# Designing a minibinder for Imm6

The target is immunity protein Imm6 from Priestia.

Target sequence: MLERFLTLSPRSQVACLVLLSEKVVNRLRGREGYEEAKRALRRCAEWSKIQREKGDDLYSMLEDGSDESGLFIYIGYIDMEEEIEQVWDCVVSTVAYAAYWAYAYEEQKYVPQTLESIDEEFIEHFLASFYALDPSHQKIVAETIAEVERFLA

Starting binder: NRRRRRRLEREAEELVEAFRRAAEEYLERKGRPSWEFELIVYKFGFLHWQFLEAARRAADNGDDEGLVDLAEAALRSMRKEYERLVELVEAL

Co-folded model of the target and the binder:
């Protein structure tokens, strides 16, 4: 599973994470940040197709220097339900991964310090969050990888 | 109650220091942050800010029970993130 995912091109890996997060993002319906999460996933999906949006613009979806905007403000709520927390972890991780590869495609030498933490364990953490929502999600991951392989080559 | 709030404030100060030490240990032993570590740090920071705000509001409003309850809930959530960090350190 993880090995098969890692054989995908970076843009296909991003597309995969977007598709997986889209399967759970609607659990945020009616909560603060839902529309922002949906919009963020759409922008990451567009990047996976065209690789046009800049890393700085994608990263600003996570944090932009203000205390009042950016997806990170939604992950530290008092008494947040574990289910909702896992959904947010998937969403913010997907955006971070897209920004990371956008910077790499731009050949940027220096990226936001937060993204320097992205390493070989990153995908394992994403999958742990995704599986925590429903153990049957393992089948969905395999199906999503296959779907991306057919459409993005 | 003022006594309850002051106890929570002392506990929060102790927890922040414990969190800082655990984070320093993680970074020293791991050699770098991981994505999971970064999420824990972000969550803890936002929760701590909410604790401070709830405690400040309680002090300004006669230690209203609802505001002290909110501060206690924030502290409970901070302890959860601290425990996650400890687990991350122990897995090293």
């Amino acid at each position: 599973m993880l090995e098969r995912f890692l054989t995908l091109s970076p843009r296909s890996q991003v597309a995969c994470l977007v598709l997986l997060s889209e399967k759970v993002v609607n659990r945020l319906r009616g909560r603060e940040g839902y529309e922002e999460a949906k919009r963020a996933l759409r922008r990451c999906a567009e990047w996976s197709k065209i690789q046009r949006e800049k890393g700085d613009d994608l990263y600003s979806m996570l944090e932009d220097g203000s205390d009042e905007s950016g997806l990170f403000i939604y992950i530290g709520y008092i008494d947040m339900e574990e289910e909702i927390e896992q959904v947010w972890d998937c969403v913010v991780s997907t955006v971070a991964y897209a920004a990371y590869w956008a910077y790499a495609y731009e050949e940027q030498k220096y990226v936001p310090q937060t993204l320097e933490s992205i390493d070989e364990e990153f995908i394992e953490h994403f999958l742990a969050s995704f599986y925590a929502l429903d153990p049957s999600h393992q089948k969905i991951v395999a199906e999503t990888i296959a779907e991306v392989e057919r459409f993005l080559a | 109650n003022r006594r309850r709030r002051r106890r929570l404030e002392r506990e929060a100060e102790e927890l922040v220091e414990a969190f800082r030490r655990a984070a320093e240990e993680y970074l020293e032993r791991k050699g770098r942050p991981s994505w999971e570590f970064e999420l824990i740090v972000y969550k803890f920071g936002f929760l701590h800010w909410q604790f401070l705000e709830a405690a400040r509001r309680a002090a300004d409003n006669g230690d209203d029970e609802g505001l002290v309850d909110l501060a206690e809930a924030a502290l409970r959530s901070m302890r959860k993130e601290y425990e996650r960090l400890v687990e991350l350190v122990e897995a090293l």

All structures and binding outcomes here are computed predictions, and none has been measured.

## The second helix and the loops it faces

Problem 1. Binder Glu36 rests on target His125, while Tyr42 hydrogen-bonds to target Glu63 and Thr114 and lies against Phe72. What follows from editing glutamate 36 to tryptophan and tyrosine 42 to arginine?

Solution. Predicted affinity holds steady, so the starting design remains the template, the best so far. Trp36 reaches more target surface and Arg42 forms a salt bridge with Glu63, without net benefit.

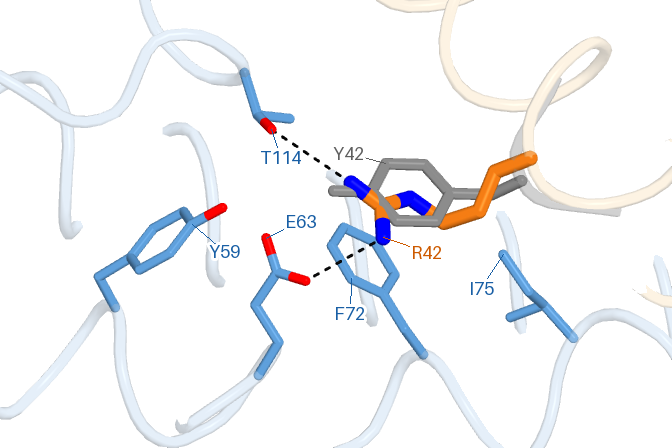
Tyrosine 42 to arginine near target Glu63, Phe72 and Thr114, with the old side chain gray, the new one orange and target residues blue. Each close-up shows one of several predicted models, with close polar atoms joined by dashes; the text follows the consensus of the predictions, so the two can differ.

Problem 2. Loop residue Pro33 touches target Ser117, and Gln50 hydrogen-bonds to target Gly76's backbone. How do proline 33 to histidine and glutamine 50 to phenylalanine fare?

Solution. They are predicted to impair binding. His33 only grazes the target. Phe50 covers target Gly76 through Ile78 but cannot make the hydrogen bond, a possible cost.

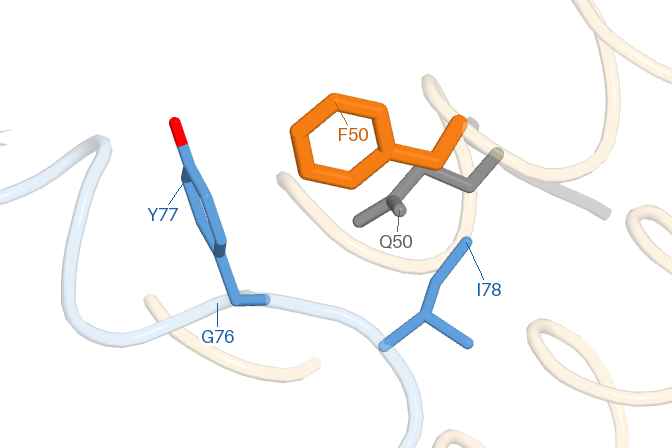
Glutamine 50 to phenylalanine beside target Gly76, Tyr77 and Ile78.

Problem 3. In the third helix, Ala74 contacts target Ile78, and Glu81 sits near the like-charged target Glu85. What about alanine 74 to phenylalanine with glutamate 81 to proline?

Solution. Predicted affinity falls. Phe74 touches Ile78, but binder Leu47, Gln50 and Leu70 no longer do. The ring may crowd them out, or proline may distort the helix.

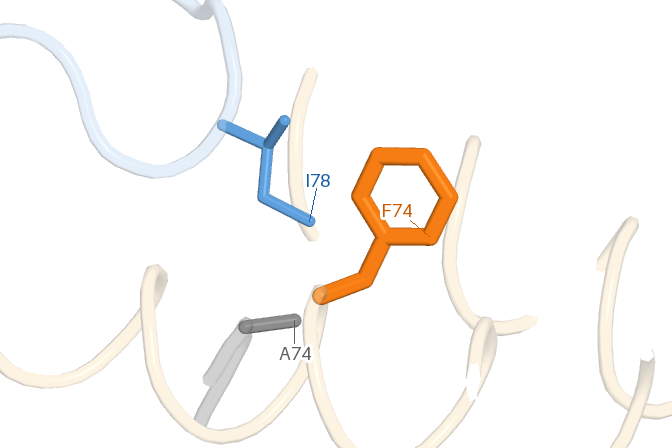
Alanine 74 to phenylalanine beside target Ile78.

Problem 4. Binder Glu38 lies against target Ser117, and Tyr42 against target Glu63 and Phe72. What comes of glutamate 38 to arginine and tyrosine 42 to aspartate?

Solution. The pair is predicted to be harmless. Arg38 hydrogen-bonds to target Thr114, while Asp42 makes little contact. Tyrosine seems dispensable, unless Arg38 compensates.

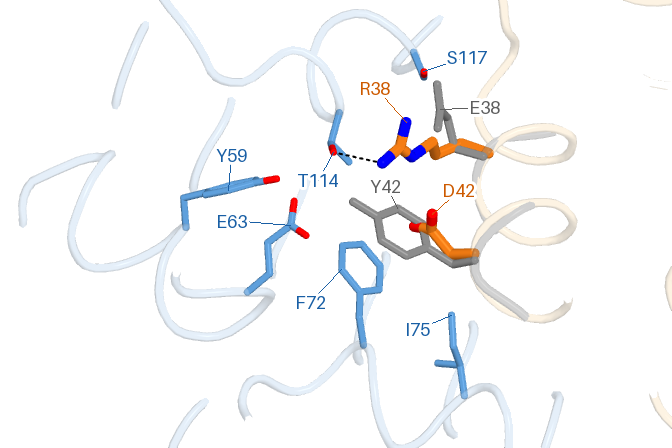
Glutamate 38 to arginine and tyrosine 42 to aspartate near target Glu63, Phe72, Thr114 and Ser117.

Problem 5. Loop residue Arg32 pairs with target Asp119 and hydrogen-bonds to Glu116's backbone; Ala73, in the third helix, brushes target Ile78 and Asp79. What do arginine 32 to isoleucine and alanine 73 to asparagine do?

Solution. Predicted affinity falls sharply. Neither new residue keeps steady contact, and binder Lys30 loses its salt bridge to target Glu121. The acidic target loop probably favors a positive partner, though Asn73 may share the blame.

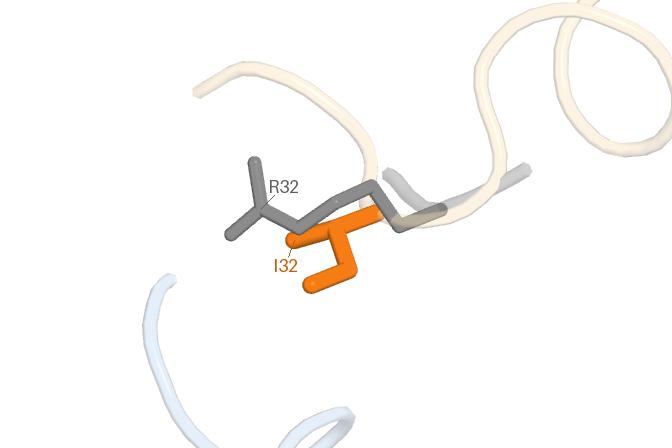
Arginine 32 to isoleucine, with the old binder laid onto the new pose and no target residue near enough to draw.

Problem 6. Binder Leu39 lightly touches target Ile75, Asp89 and Val92, among others, and Arg84 pairs with target Glu85. What happens with leucine 39 to tryptophan and arginine 84 to lysine?

Solution. The result is a large predicted loss. Lys84 keeps the salt bridge and Trp39 hydrogen-bonds to Asp89, but binder Arg32, Pro33 and Trp35 lose contacts. The bulky ring may displace them.

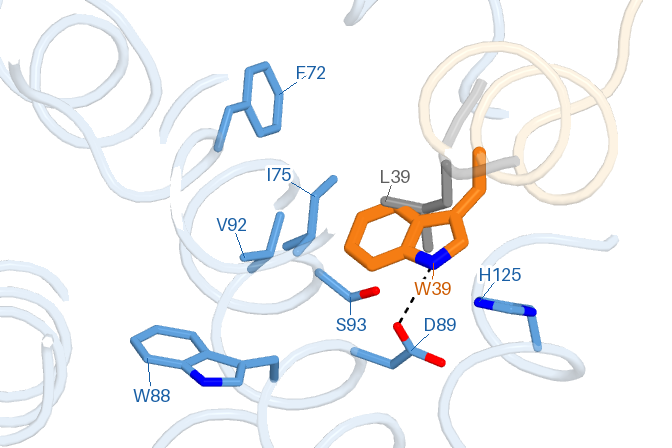
Leucine 39 to tryptophan near target Ile75, Asp89, Val92 and Ser93.

Problem 7. Loop residue Ser34 skims target Ser117 and Glu121, and third-helix Arg76 pairs with target Asp79. How do serine 34 to threonine and arginine 76 to histidine compare?

Solution. Predicted binding is essentially unchanged. Thr34 sits much as serine did, and His76 gives up the salt bridge, which therefore seems unimportant.

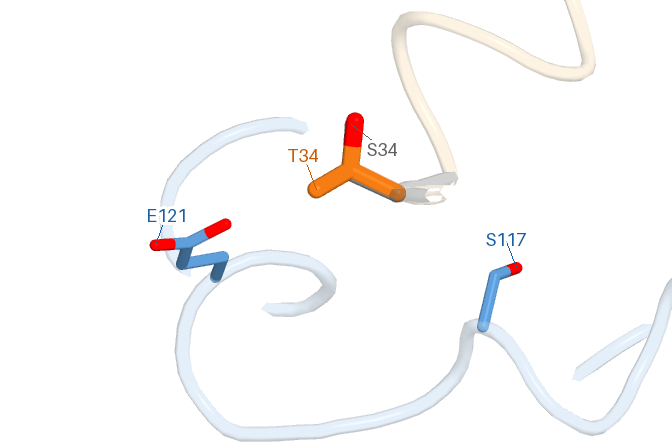
Serine 34 to threonine near target Ser117 and Glu121.

## Around target Phe72 and Ile75

Problem 8. Binder Ser34 makes only glancing contact, while Tyr42 spans target Glu63, Phe72 and Thr114. What follows from serine 34 to threonine with tyrosine 42 to isoleucine?

Solution. Predicted affinity rises, and both edits enter the template. Ile42 drops the hydrogen bonds and nestles against target Phe72 and Ile75, a plausible hydrophobic match. Trial 7 hints that Thr34 does little, but neither edit is tested alone.

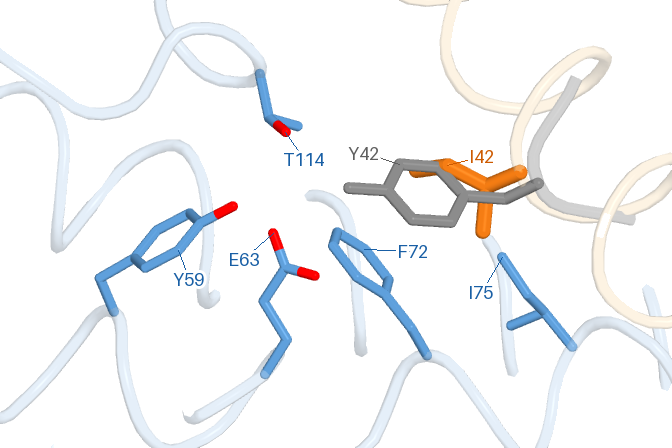
Tyrosine 42 to isoleucine near target Glu63, Phe72, Ile75 and Thr114.

Problem 9. Binder Leu39 grazes target Asp89 and Val92, and Ala73 grazes target Ile78 and Asp79. What about leucine 39 to arginine and alanine 73 to aspartate?

Solution. They are predicted to be very harmful. Arg39 gains a salt bridge with Asp89, but Asp73 brings negative charge near Asp79. That repulsion, or arginine crowding a partly hydrophobic site, could explain it.

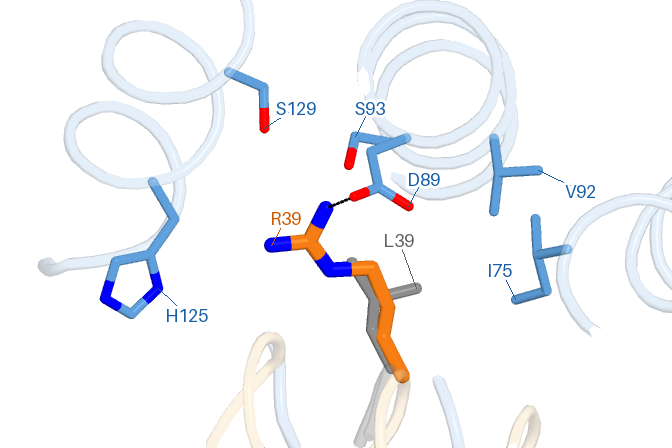
Leucine 39 to arginine near target Ile75, Asp89 and Val92.

Problem 10. Binder Glu38 contacts target Thr114 and Ser117, and Phe46 lies on target Phe72 and Ile73. What do glutamate 38 to glutamine and phenylalanine 46 to asparagine bring?

Solution. They bring a predicted gain and join the template. Gln38 hydrogen-bonds to Ser117, and Asn46 to the backbone of target Phe72 and Ile75. Neutral amides may suit these exposed polar groups, though their separate contributions are unknown.

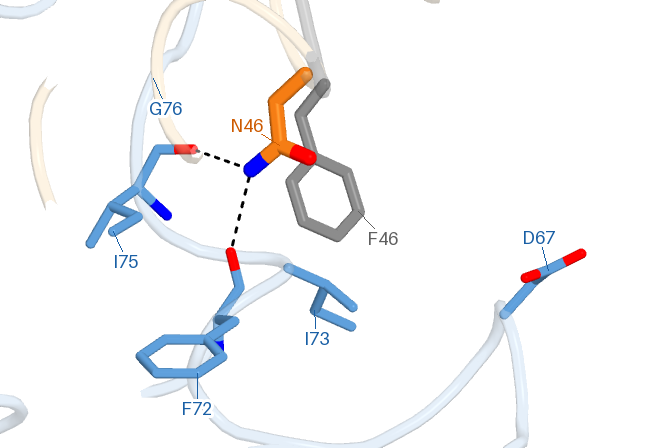
Phenylalanine 46 to asparagine near target Phe72, Ile73 and Ile75.

## Between target Ser117 and the acidic helix

Problem 11. Binder Gln38 hydrogen-bonds to target Ser117, while Leu39 brushes target Ile75, Asp89 and Val92. How do glutamine 38 to glutamate and leucine 39 to isoleucine fare?

Solution. Predicted affinity drops. Glu38 loses the hydrogen bond, binder Arg32 loses its backbone bonds, and Ile39 still makes only light contact. Either the restored charge or isoleucine's different branching could be responsible.

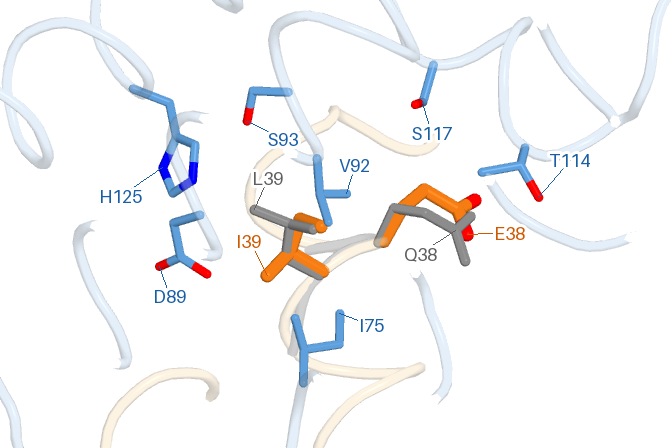
Glutamine 38 to glutamate and leucine 39 to isoleucine near target Ile75, Asp89, Val92 and Ser117.

Problem 12. Binder Pro33 touches target Ser117, and Glu36 touches target His125. What comes of proline 33 to methionine and glutamate 36 to alanine?

Solution. The edits are predicted to be harmless, leaving the template unchanged. Both replacements keep the same partners, suggesting tolerant positions.

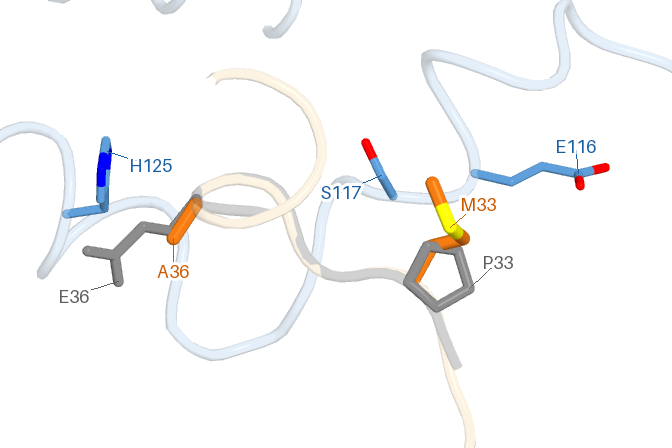
Proline 33 to methionine and glutamate 36 to alanine near target Glu116, Ser117 and His125.

Problem 13. Binder Thr34 rests on target Asp119. Lys43 runs along target Ile75 and Gly76 and pairs with Glu85 and Asp89. What about threonine 34 to serine and lysine 43 to tryptophan?

Solution. A steep predicted loss follows. Ser34 loosens its contact, and Trp43 fills the site without forming salt bridges. Since serine served in earlier templates, the missing charge is the likelier cause.

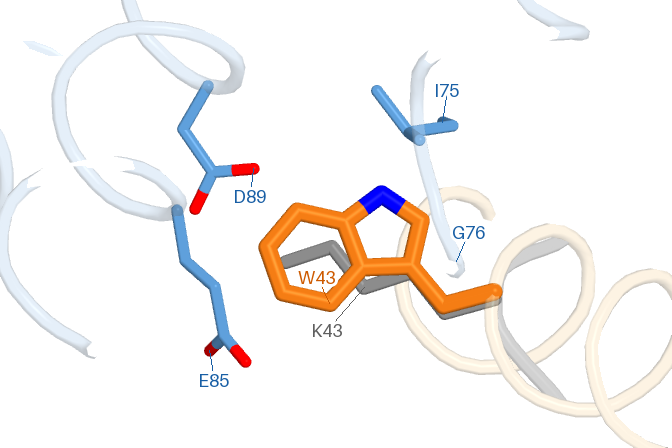
Lysine 43 to tryptophan near target Ile75, Gly76, Glu85 and Asp89.

Problem 14. Binder Gln38 meets target Thr114 and Ser117, and Ala74 meets target Ile78. What happens with glutamine 38 to isoleucine and alanine 74 to glycine?

Solution. Predicted affinity stays level, and the template stands. Ile38 touches only Thr114, and Gly74 scarcely reaches Ile78. Gln38's hydrogen bond thus appears optional.

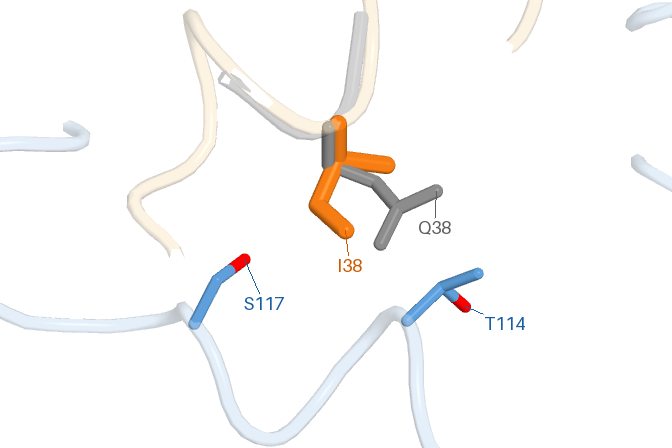
Glutamine 38 to isoleucine near target Thr114 and Ser117.

Problem 15. Binder Trp35 sits among target Ala96, Thr114, Ile118 and Phe122 and hydrogen-bonds to Ser93; Glu36 touches target His125. What do tryptophan 35 to phenylalanine and glutamate 36 to lysine do?

Solution. They are predicted to be harmful. Lys36 still touches His125, but Phe35 loses Ile118 and the Ser93 hydrogen bond. Position 36 has been tolerant, so the smaller ring, lacking an NH, is the likelier cause.

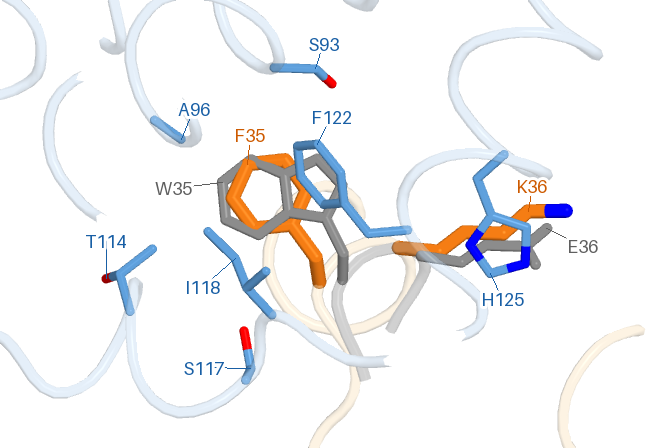
Tryptophan 35 to phenylalanine and glutamate 36 to lysine near target Ser93, Ile118, Phe122 and His125.

Problem 16. Binder Lys43 pairs with target Glu85 and Asp89, while third-helix Lys80 brushes target Glu82 and Glu85. What follows from lysine 43 to leucine and lysine 80 to alanine?

Solution. The pair is predicted to impair binding severely. No reliable bound arrangement emerges, so new contacts cannot be read. Removing positive charge opposite this acidic patch is a plausible cause, consistent with trial 13.

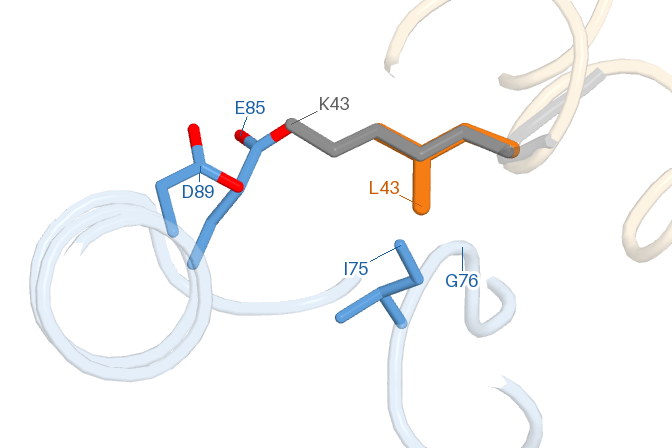
Lysine 43 to leucine, laid onto the earlier design's pose, near target Ile75, Gly76, Glu85 and Asp89.

## What the target favors

The best design comes from trial 10 and carries Thr34, Gln38, Ile42 and Asn46. Its modelled interface is confident, and its predicted binding is far better than the starting design's.

Final binder: NRRRRRRLEREAEELVEAFRRAAEEYLERKGRPTWEFQLIVIKFGNLHWQFLEAARRAADNGDDEGLVDLAEAALRSMRKEYERLVELVEAL

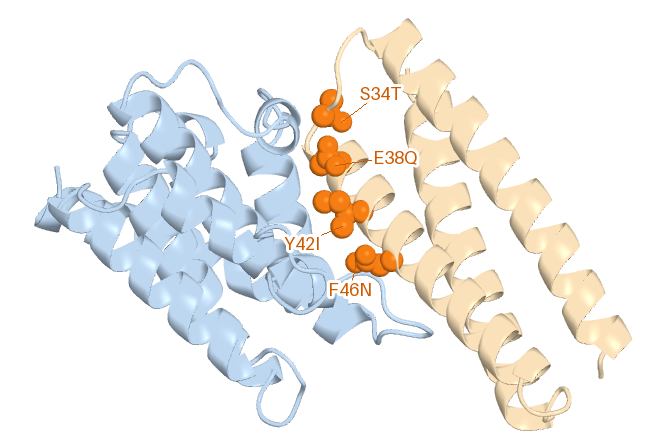
The final complex, with the target pale blue, the binder pale orange and the changed side chains as orange spheres.

Edits come in pairs, so single-position lessons are inferences. The predictions favor binder Trp35 in the pocket by target Ser93 and Phe122, Arg32 at the acidic loop around Asp119, and Lys43 facing Glu85 and Asp89. They also favor hydrophobic Ile42 against target Phe72 and Ile75, amides at binder positions 46 and 50 to meet the target backbone, and small residues at 73 and 74 beside target Ile78. Binder position 38 does well with glutamine or isoleucine, and 36 appears flexible.

The predictions argue against removing the positive charge at binder positions 32 or 43, shrinking Trp35, replacing Leu39, putting asparagine or aspartate at 73, or combining a bulky residue at 74 with proline in the third helix.